# Design review of a minibinder against a Bacillota Zn peptidase

Target, a Zn peptidase from Bacillota: MKELIHQLVRKYRTNCPFDIAKALGIHIRYCDLGSTTKGLYYHKLRRRFIVIHNGLTPEWERFVCAHELGHDRLHKGISRFFMEEHSYFSSGKFEQQANRFAVLLLSAGNPPLADETLDHYLPRIGLPKETALFFDHKTEQ

Starting binder: SNHDFDSMPDLIEAQLKEAKPSHYEGILGFIKWVQKDEPGDLDDDEKKRLEKLKQKVKKLIAEQ

A model of the two together, with the target as the first chain:
């Protein structure tokens, strides 16, 4: 996964998921997905779409766009309709991989400072605090 | 390619079969968006099927 992120960032010279999606020919749309769904990814007739719930904060909009882009890059040929508000932790493997993809992409080129906590890091790079759960956990060093 | 759906109603039906109640509002919003803002290549049959799916999802939400 980290190698895929490095290849994307190098190729497109950005970690912006909106710019990468556009460069890949993925259409970005906004609609009212109700109170619990933040985004979806689908393809039809060889066109690919990221749909983002309207009214998200800028941090959530970026994260949702990166998450759905993760589905395009990792789960080709599968339409994924539902990023739930409560899907941070209990989703299947595909959702966990898309969440991991998103945090790796959005943190690319701007790593944590020495001894920086996630509580300080996430706001600094414009990520929602809830995304702390998707960072790689390591055994005690 | 094997997972490309030929019609929007077939795509939505497949997702609805796997959906949990928490997904119904999102599915409803997506149906409305397809009907209005992403008209694509919807034929008359697809339009009728989407309208029926919309009403089905509205009933499922109301049963919550």
């Amino acid at each position: 996964m980290k190698e895929l992120i490095h290849q994307l960032v190098r190729k497109y010279r950005t970690n912006c998921p909106f710019d990468i999606a556009k460069a890949l020919g993925i259409h970005i749309r906004y609609c009212d997905l109700g109170s619990t769904t933040k985004g979806l990814y689908y393809h039809k007739l060889r066109r690919r779409f990221i749909v983002i719930h309207n009214g998200l904060t800028p941090e959530w909009e970026r994260f949702v766009c990166a998450h759905e882009l993760g589905h395009d890059r990792l789960h080709k040929g599968i339409s994924r309709f539902f990023m739930e508000e409560h899907s941070y932790f209990s989703s299947g493997k595909f959702e966990q991989q898309a969440n991991r993809f998103a945090v790796l992409l959005l943190s690319a080129g701007n790593p944590p400072l020495a001894d920086e906590t996630l509580d300080h890091y996430l706001p600094r790079i414009g990520l929602p605090k809830e995304t702390a759960l998707f960072f790689d956990h390591k055994t005690e060093q | 390619s094997n997972h490309d759906f030929d019609s929007m109603p077939d795509l939505i039906e497949a997702q609805l079969k796997e959906a949990k109640p928490s997904h119904y509002e999102g599915i409803l919003g997506f149906i409305k968006w397809v009907q209005k803002d992403e008209p694509g290549d919807l034929d008359d049959d697809e339009k009728k099927r989407l309208e029926k799916l919309k009403q089905k999802v509205k009933k499922l939400i109301a049963e919550q």

All structures and binding effects described here were computed, and none was measured.

1. E25M+G26L+W33I scored far below the starting design, which remained the current lead. Binder Glu25 had hydrogen-bonded to target Ser35, Gly26 had grazed target Leu33 and Thr37, and Trp33 had rested on target Arg29 and Cys31. The variant could not be placed reliably. Lost hydrogen bonds, crowding at position 26 or removal of the aromatic ring could each have contributed.

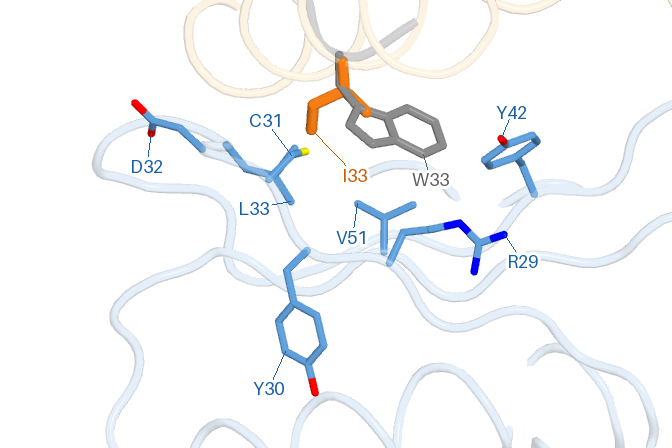
W33I laid onto the earlier pose near target Arg29, Cys31 and Tyr42, with the old side chain gray, the new one orange and target residues blue. These views use one predicted model apiece and draw its polar contacts as dashes; the text goes by what most predictions agree on, which may be fewer bonds.

2. L11F+I12Q+E25Q was predicted to destabilize the complex severely. In the binder's first helix, Leu11 had sat against target Tyr42 and Phe81, with Ile12 just reaching the latter. No dependable binding mode emerged. A larger ring beside a newly polar neighbor may have fitted this aromatic patch poorly, although binder Glu25 also lost its charge.

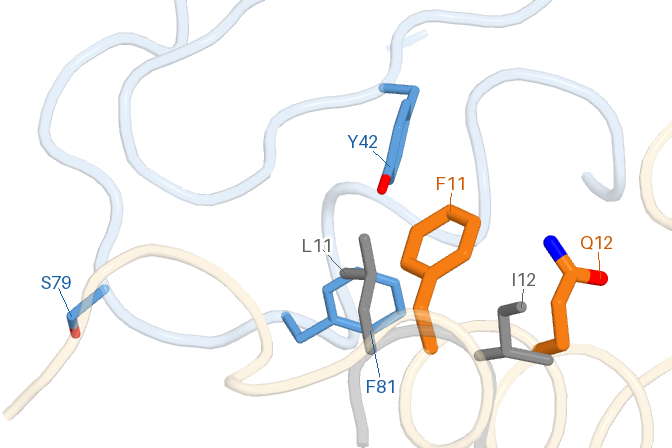
L11F and I12Q beside target Tyr42, Ser79 and Phe81.

3. D6S+G26A was predicted to boost binding and became the current lead. In the binder's second helix, Ala26 settled against target Leu33 and Thr37, which glycine had only brushed, while binder Ser6 stayed peripheral. The added methyl probably filled a small gap and favored the helix, though it was not tested alone. Elsewhere, binder Phe5 gained a backbone hydrogen bond with target Leu45, and binder Ser22 lost its bond to target Glu84.

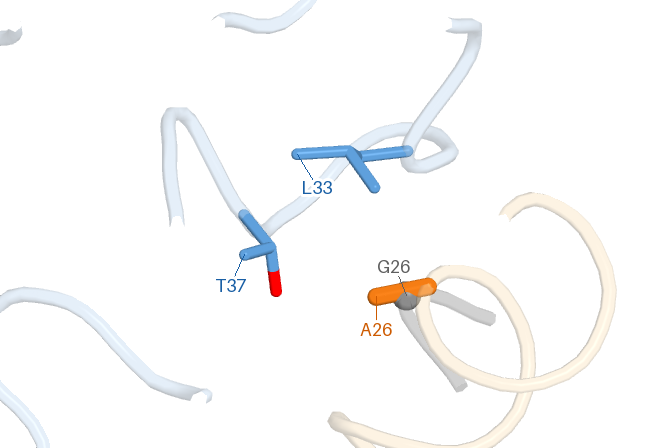
G26A with target Leu33 and Thr37.

4. D4K+S6W+M8L scored far below the current lead. Asp4, in the binder's N-terminal loop, had hydrogen-bonded to the backbone of target Leu45 and Arg46, and binder Met8 had lain against target Tyr42 and Lys44. The variant's placement was uncertain. Lysine cannot accept hydrogen bonds as aspartate does and may have been repelled by this basic stretch, but the other substitutions could also have mattered.

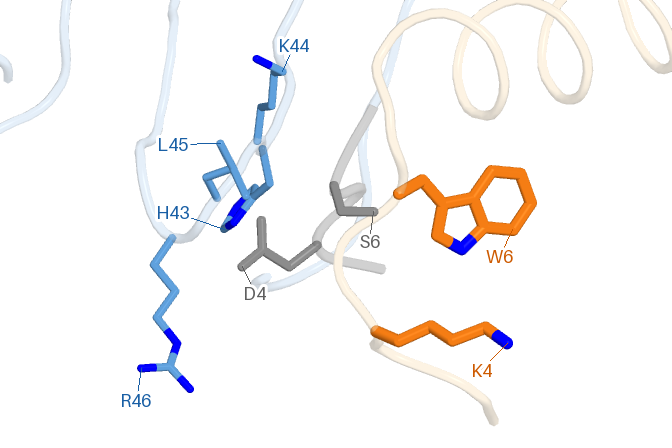
D4K and S6W superimposed on the earlier pose, with target His43, Lys44, Leu45 and Arg46.

5. S6V+K20H+S22Q was predicted to diminish binding sharply. Binder Ser6 had been marginal, Lys20 had lacked a lasting partner, and Ser22 had used its backbone to hydrogen-bond to target Thr36. No convincing complex was obtained, and these sparse contacts did not explain why.

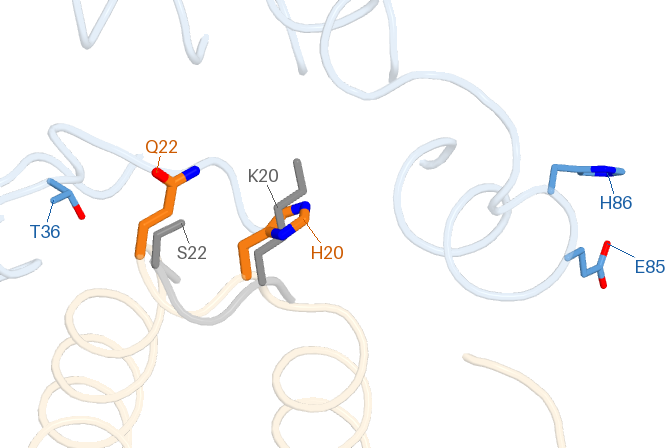
S22Q and K20H with target Thr36, Glu85 and His86.

6. H23Q scored below the current lead and was not kept. Binder His23 had leaned on target Phe82, whereas the glutamine lay against target Met83. Giving up the contact with Phe82 was a plausible cost in this sequence background.

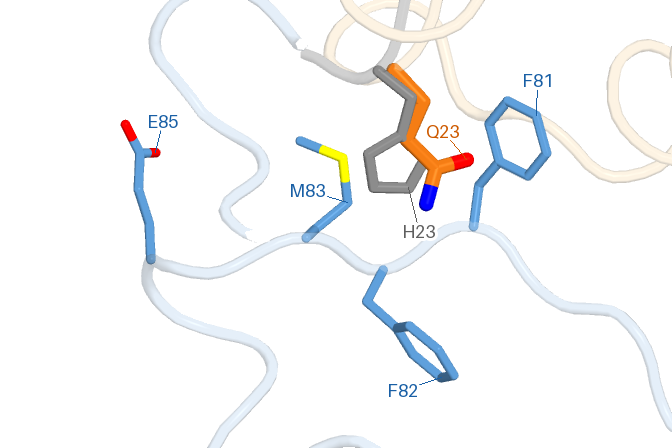
H23Q near target Phe81, Phe82, Met83 and Glu85.

7. F30L+E38H+D41N was predicted to destabilize the complex greatly. Binder Phe30 had covered target Leu40, Tyr42 and Phe81, Glu38 had formed a salt bridge with target Arg29, and Asp41 had skimmed target Lys44 and Arg47. The variant had no well-defined position. It combined a smaller hydrophobic side chain with the loss of two acids facing a basic surface, and either change might have been responsible.

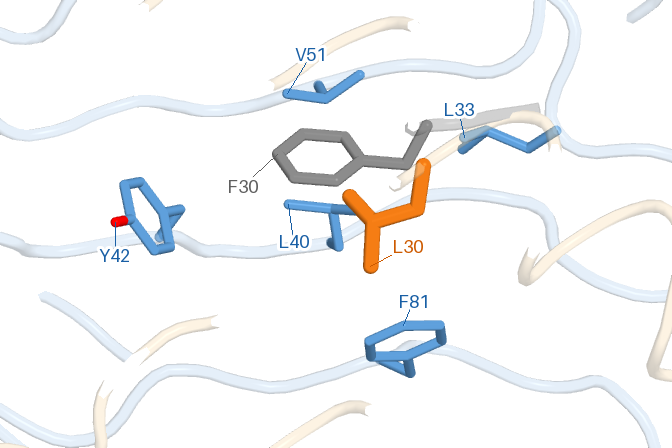
F30L among target Leu33, Leu40, Tyr42, Val51 and Phe81.

8. M8S+H23Q+P39A scored above the current lead, and all three substitutions were carried forward. Binder Ser8 exchanged methionine's packing for a hydrogen bond to target Lys44. This time binder Gln23 stayed on target Phe82 and hydrogen-bonded to target Glu84. Binder Ala39 made no lasting contact, but replacing proline may have steadied the second helix. Target Phe81 also gained binder Phe5, Ala14 and Glu18 as partners while losing Phe30. Since H23Q alone had scored lower, its effect either depended on its companions or was outweighed by them.

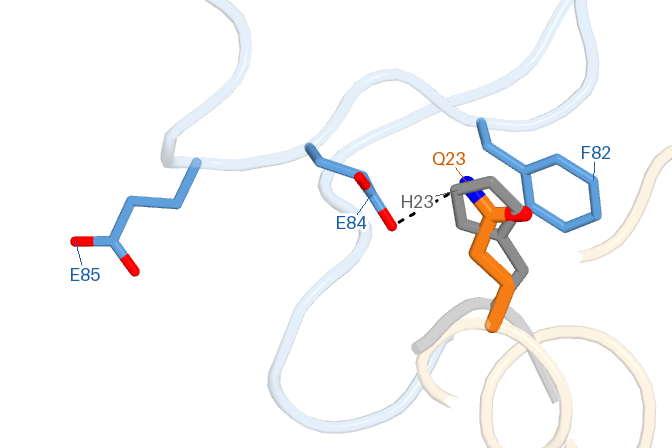
H23Q with target Phe82, Glu84 and Glu85.

9. H3S+F5N+A19L was predicted to weaken the complex substantially. Binder Phe5 had made backbone hydrogen bonds with target His43 and Leu45 while touching target Phe81. Binder Ala19 had met target Phe82, and binder His3 had made only glancing contacts. Without a trustworthy model of the variant, loss of the ring and crowding by leucine both remained possible causes.

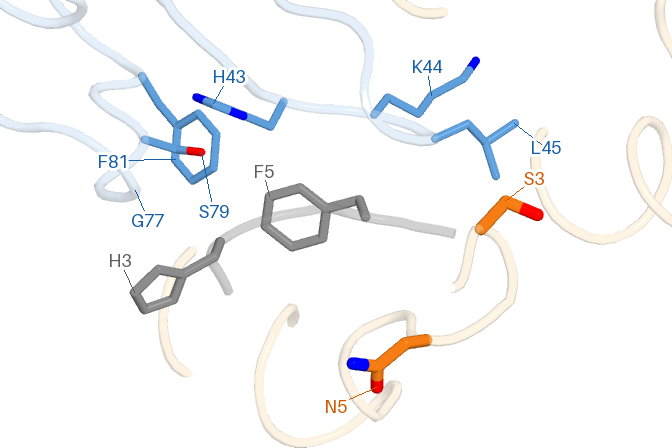
F5N and H3S laid onto the earlier pose, with target His43, Leu45, Gly77 and Phe81.

10. A19F+E38D scored far below the current lead. Binder Ala19 had fitted against target Phe82, and binder Glu38 had by now paired with target Lys44. The bound arrangement was unresolved. Phenylalanine may have been too large for the first site, or aspartate, despite keeping the charge, too short for the second.

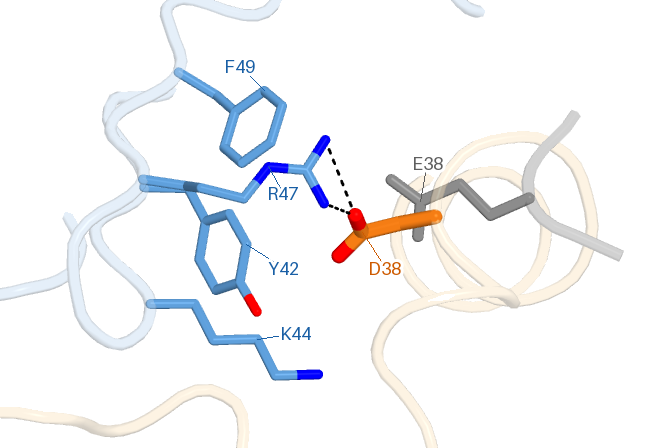
E38D near target Tyr42, Lys44, Arg47 and Phe49.

11. Q15M was predicted to stabilize the complex and became the current lead. In the binder's first helix, Gln15 had contacted target Phe81, while Met15 reached both Phe81 and Phe82. As the only substitution, it accounted for the gain, probably because a flexible nonpolar chain suited the two rings better than an amide did.

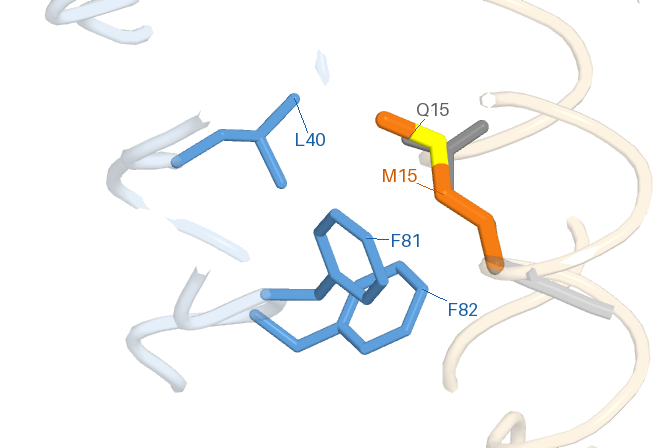
Q15M with target Leu40, Phe81 and Phe82.

12. F5W+E18A+A26R was predicted to diminish binding greatly. Binder Phe5 and Glu18 had both touched target Phe81, and binder Ala26 had nestled among target Leu33, Thr37 and Phe82. No reliable pose resulted. Arginine probably overfilled that small site, as leucine may have in round 1, although neither was tried alone.

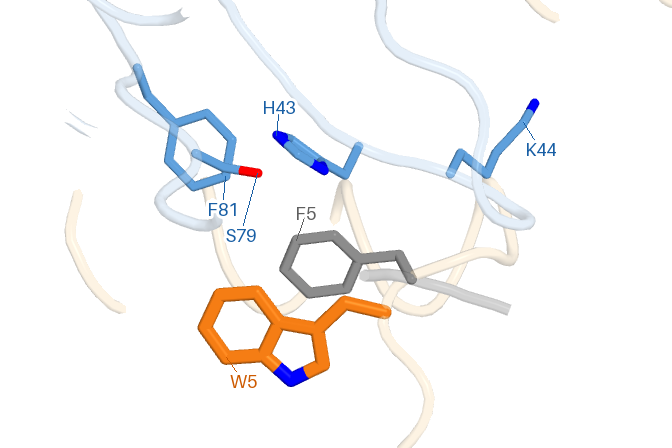
F5W overlaid on the earlier pose, with target His43, Lys44, Ser79 and Phe81.

13. H3S+L11K scored far below the current lead. Binder Lys11 kept target Tyr42 and hydrogen-bonded to the backbone of target His43, but lost leucine's contact with target Phe81. The binder shifted, its Ser3 found no steady partner, and its Asp4 lost hydrogen bonds to the target backbone from Lys44 to Arg46. A new salt bridge between binder Asp41 and target Arg47 apparently could not offset placing a charge on the aromatic patch.

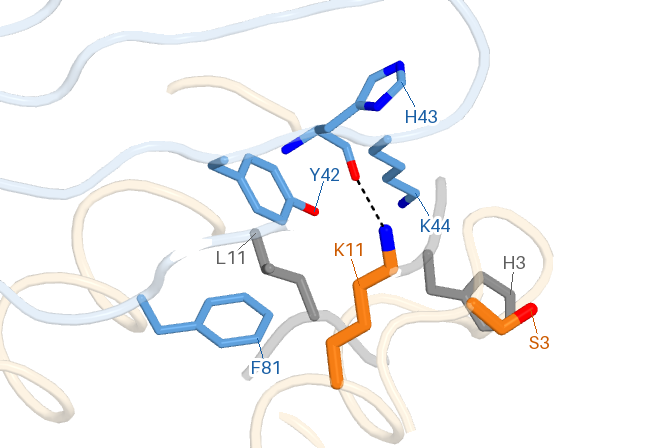
L11K and H3S with target Tyr42, His43, Lys44 and Phe81.

14. L11P was predicted to destabilize the complex severely. Binder Pro11 lay on target Tyr42 and Lys44, no longer reaching Phe81. The binder moved, bringing its Met15 and Glu18 to target Arg80 and breaking its Asp4 hydrogen bonds to target Lys44 and Leu45. Proline probably distorted the first helix as well as removing leucine's reach.

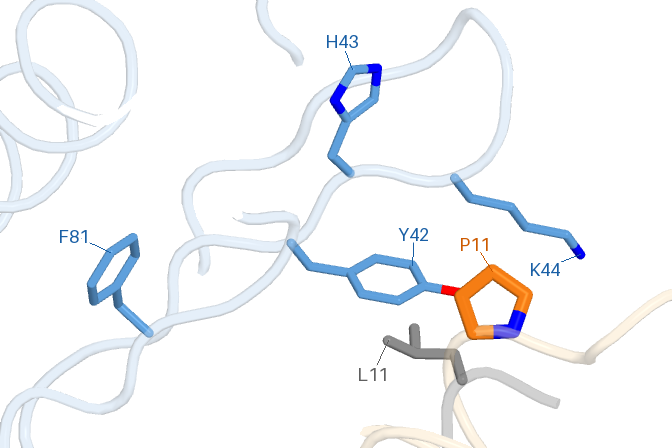
L11P beside target Tyr42, His43, Lys44 and Phe81.

15. S6D+I27V+W33F was predicted to boost binding and was adopted as the current lead. The binder's restored Asp6 only brushed target Leu45, its Val27 stayed on target Phe82, and its Phe33 remained against target Arg29 and Cys31. Tryptophan's hydrogen bond to the backbone of target Tyr30 disappeared, so it seemed dispensable. The otherwise similar contacts left the improvement unexplained.

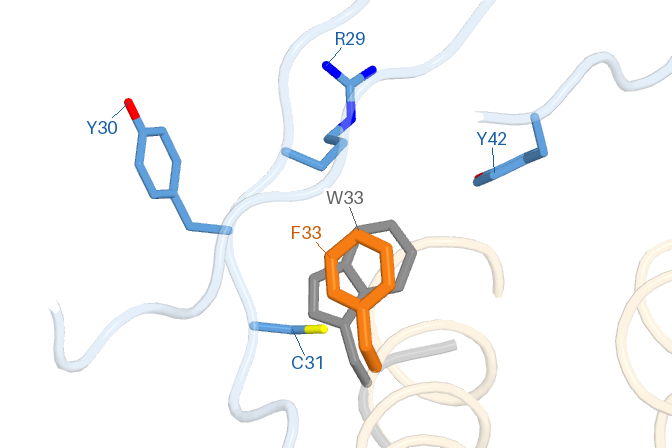
W33F with target Arg29, Tyr30, Cys31 and Tyr42.

16. F5Q scored far below the current lead. Binder Gln5 retained neither the contact with target Phe81 nor the backbone hydrogen bonds with target His43 and Leu45, and neighboring binder Asp4 lost contacts with target His43 and Lys44. Glutamine has the same backbone groups as phenylalanine, which suggested that the ring had held the loop where those bonds could form.

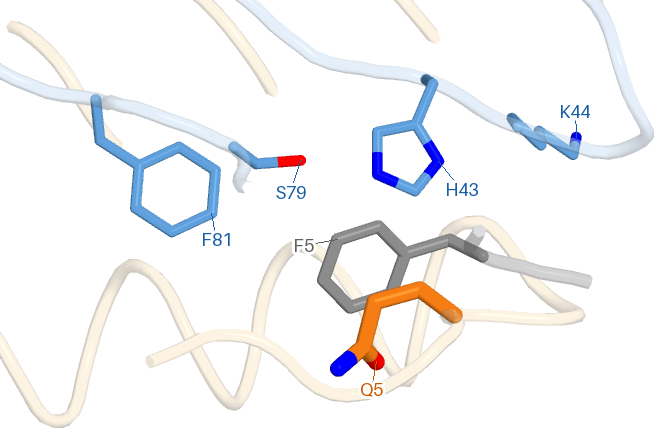
F5Q near target His43, Lys44, Ser79 and Phe81.

17. N2E+F5M+E18R was predicted to diminish binding sharply. Binder Met5 only skimmed target His43, Lys44 and Leu45, without phenylalanine's backbone bonds, and binder Glu2 lost a faint contact with target Gly77. Where binder Glu18 had rested on target Phe81, arginine brought a positive charge close to target Arg80. A loosened loop and charge repulsion may both have contributed.

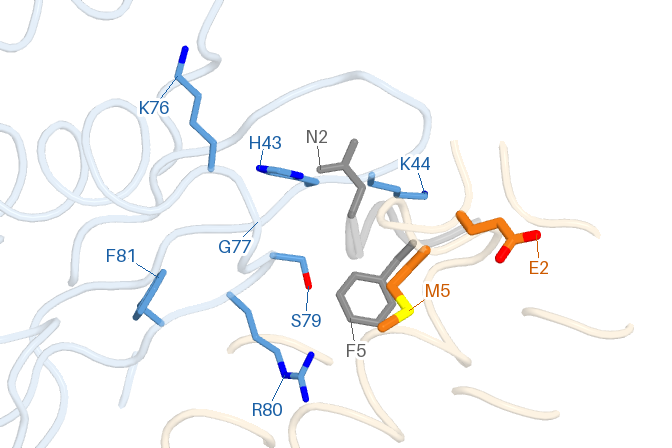
F5M and N2E with target His43, Lys44, Gly77, Arg80 and Phe81.

18. E25K+V27F+E38R was predicted to destabilize the complex greatly. Binder Glu25 had hydrogen-bonded to target Ser35, Val27 had touched target Phe82, and Glu38 had paired with target Lys44. The variant could not be positioned with any certainty. The charge reversals probably disrupted those polar contacts, and the extra bulk at position 27 may have added strain.

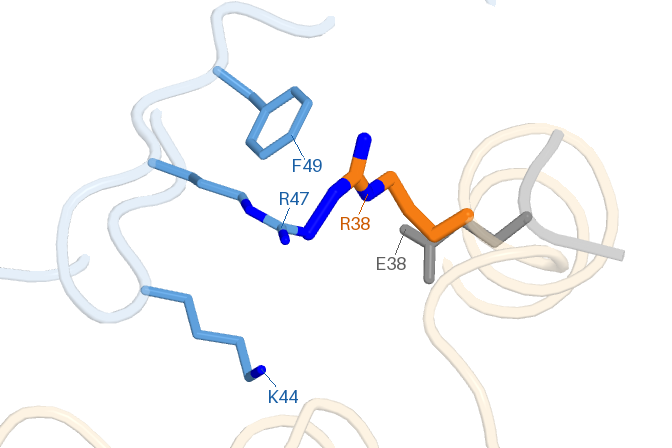
E38R near target Lys44, Arg47 and Phe49.

The best design came from round 15 and scored far above the start. It carried M8S+Q15M+H23Q+G26A+I27V+W33F+P39A, with position 6 returned to aspartate.

Final binder: SNHDFDSSPDLIEAMLKEAKPSQYEAVLGFIKFVQKDEAGDLDDDEKKRLEKLKQKVKKLIAEQ

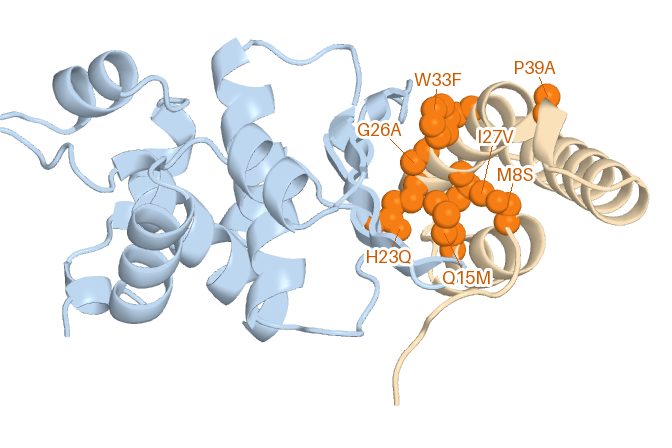
The whole final complex, with the target pale blue, the binder pale orange and side chains that differ from the start as orange spheres.

The predictions favored nonpolar cover for target Leu40, Tyr42, Phe81 and Phe82, supplied mainly by binder Phe5, Leu11, Met15 and Phe30. Single substitutions gave the clearest support for phenylalanine over glutamine at position 5, leucine over proline at 11 and methionine over glutamine at 15. Combined substitutions suggested, less firmly, keeping binder Ala19, Ala26 and Val27 compact and retaining an aromatic ring at 33 against target Arg29 and Cys31.

Around that core, the best model placed acids against the target's basic face. Binder Asp4 bonded to the target backbone from Lys44 to Arg46, and binder Asp37 and Glu38 paired with target Arg29 and Lys44, respectively. Binder Ser8, Gln23 and Glu25 hydrogen-bonded to target Lys44, Glu84 and Ser35, in that order. The predictions disfavored every variant that replaced binder Phe5 or Leu11, put bulky residues at 19, 26 or 27, or introduced positive charge at 4, 18, 25 or 38, although the warnings about bulk and charge rested only on rounds with several substitutions.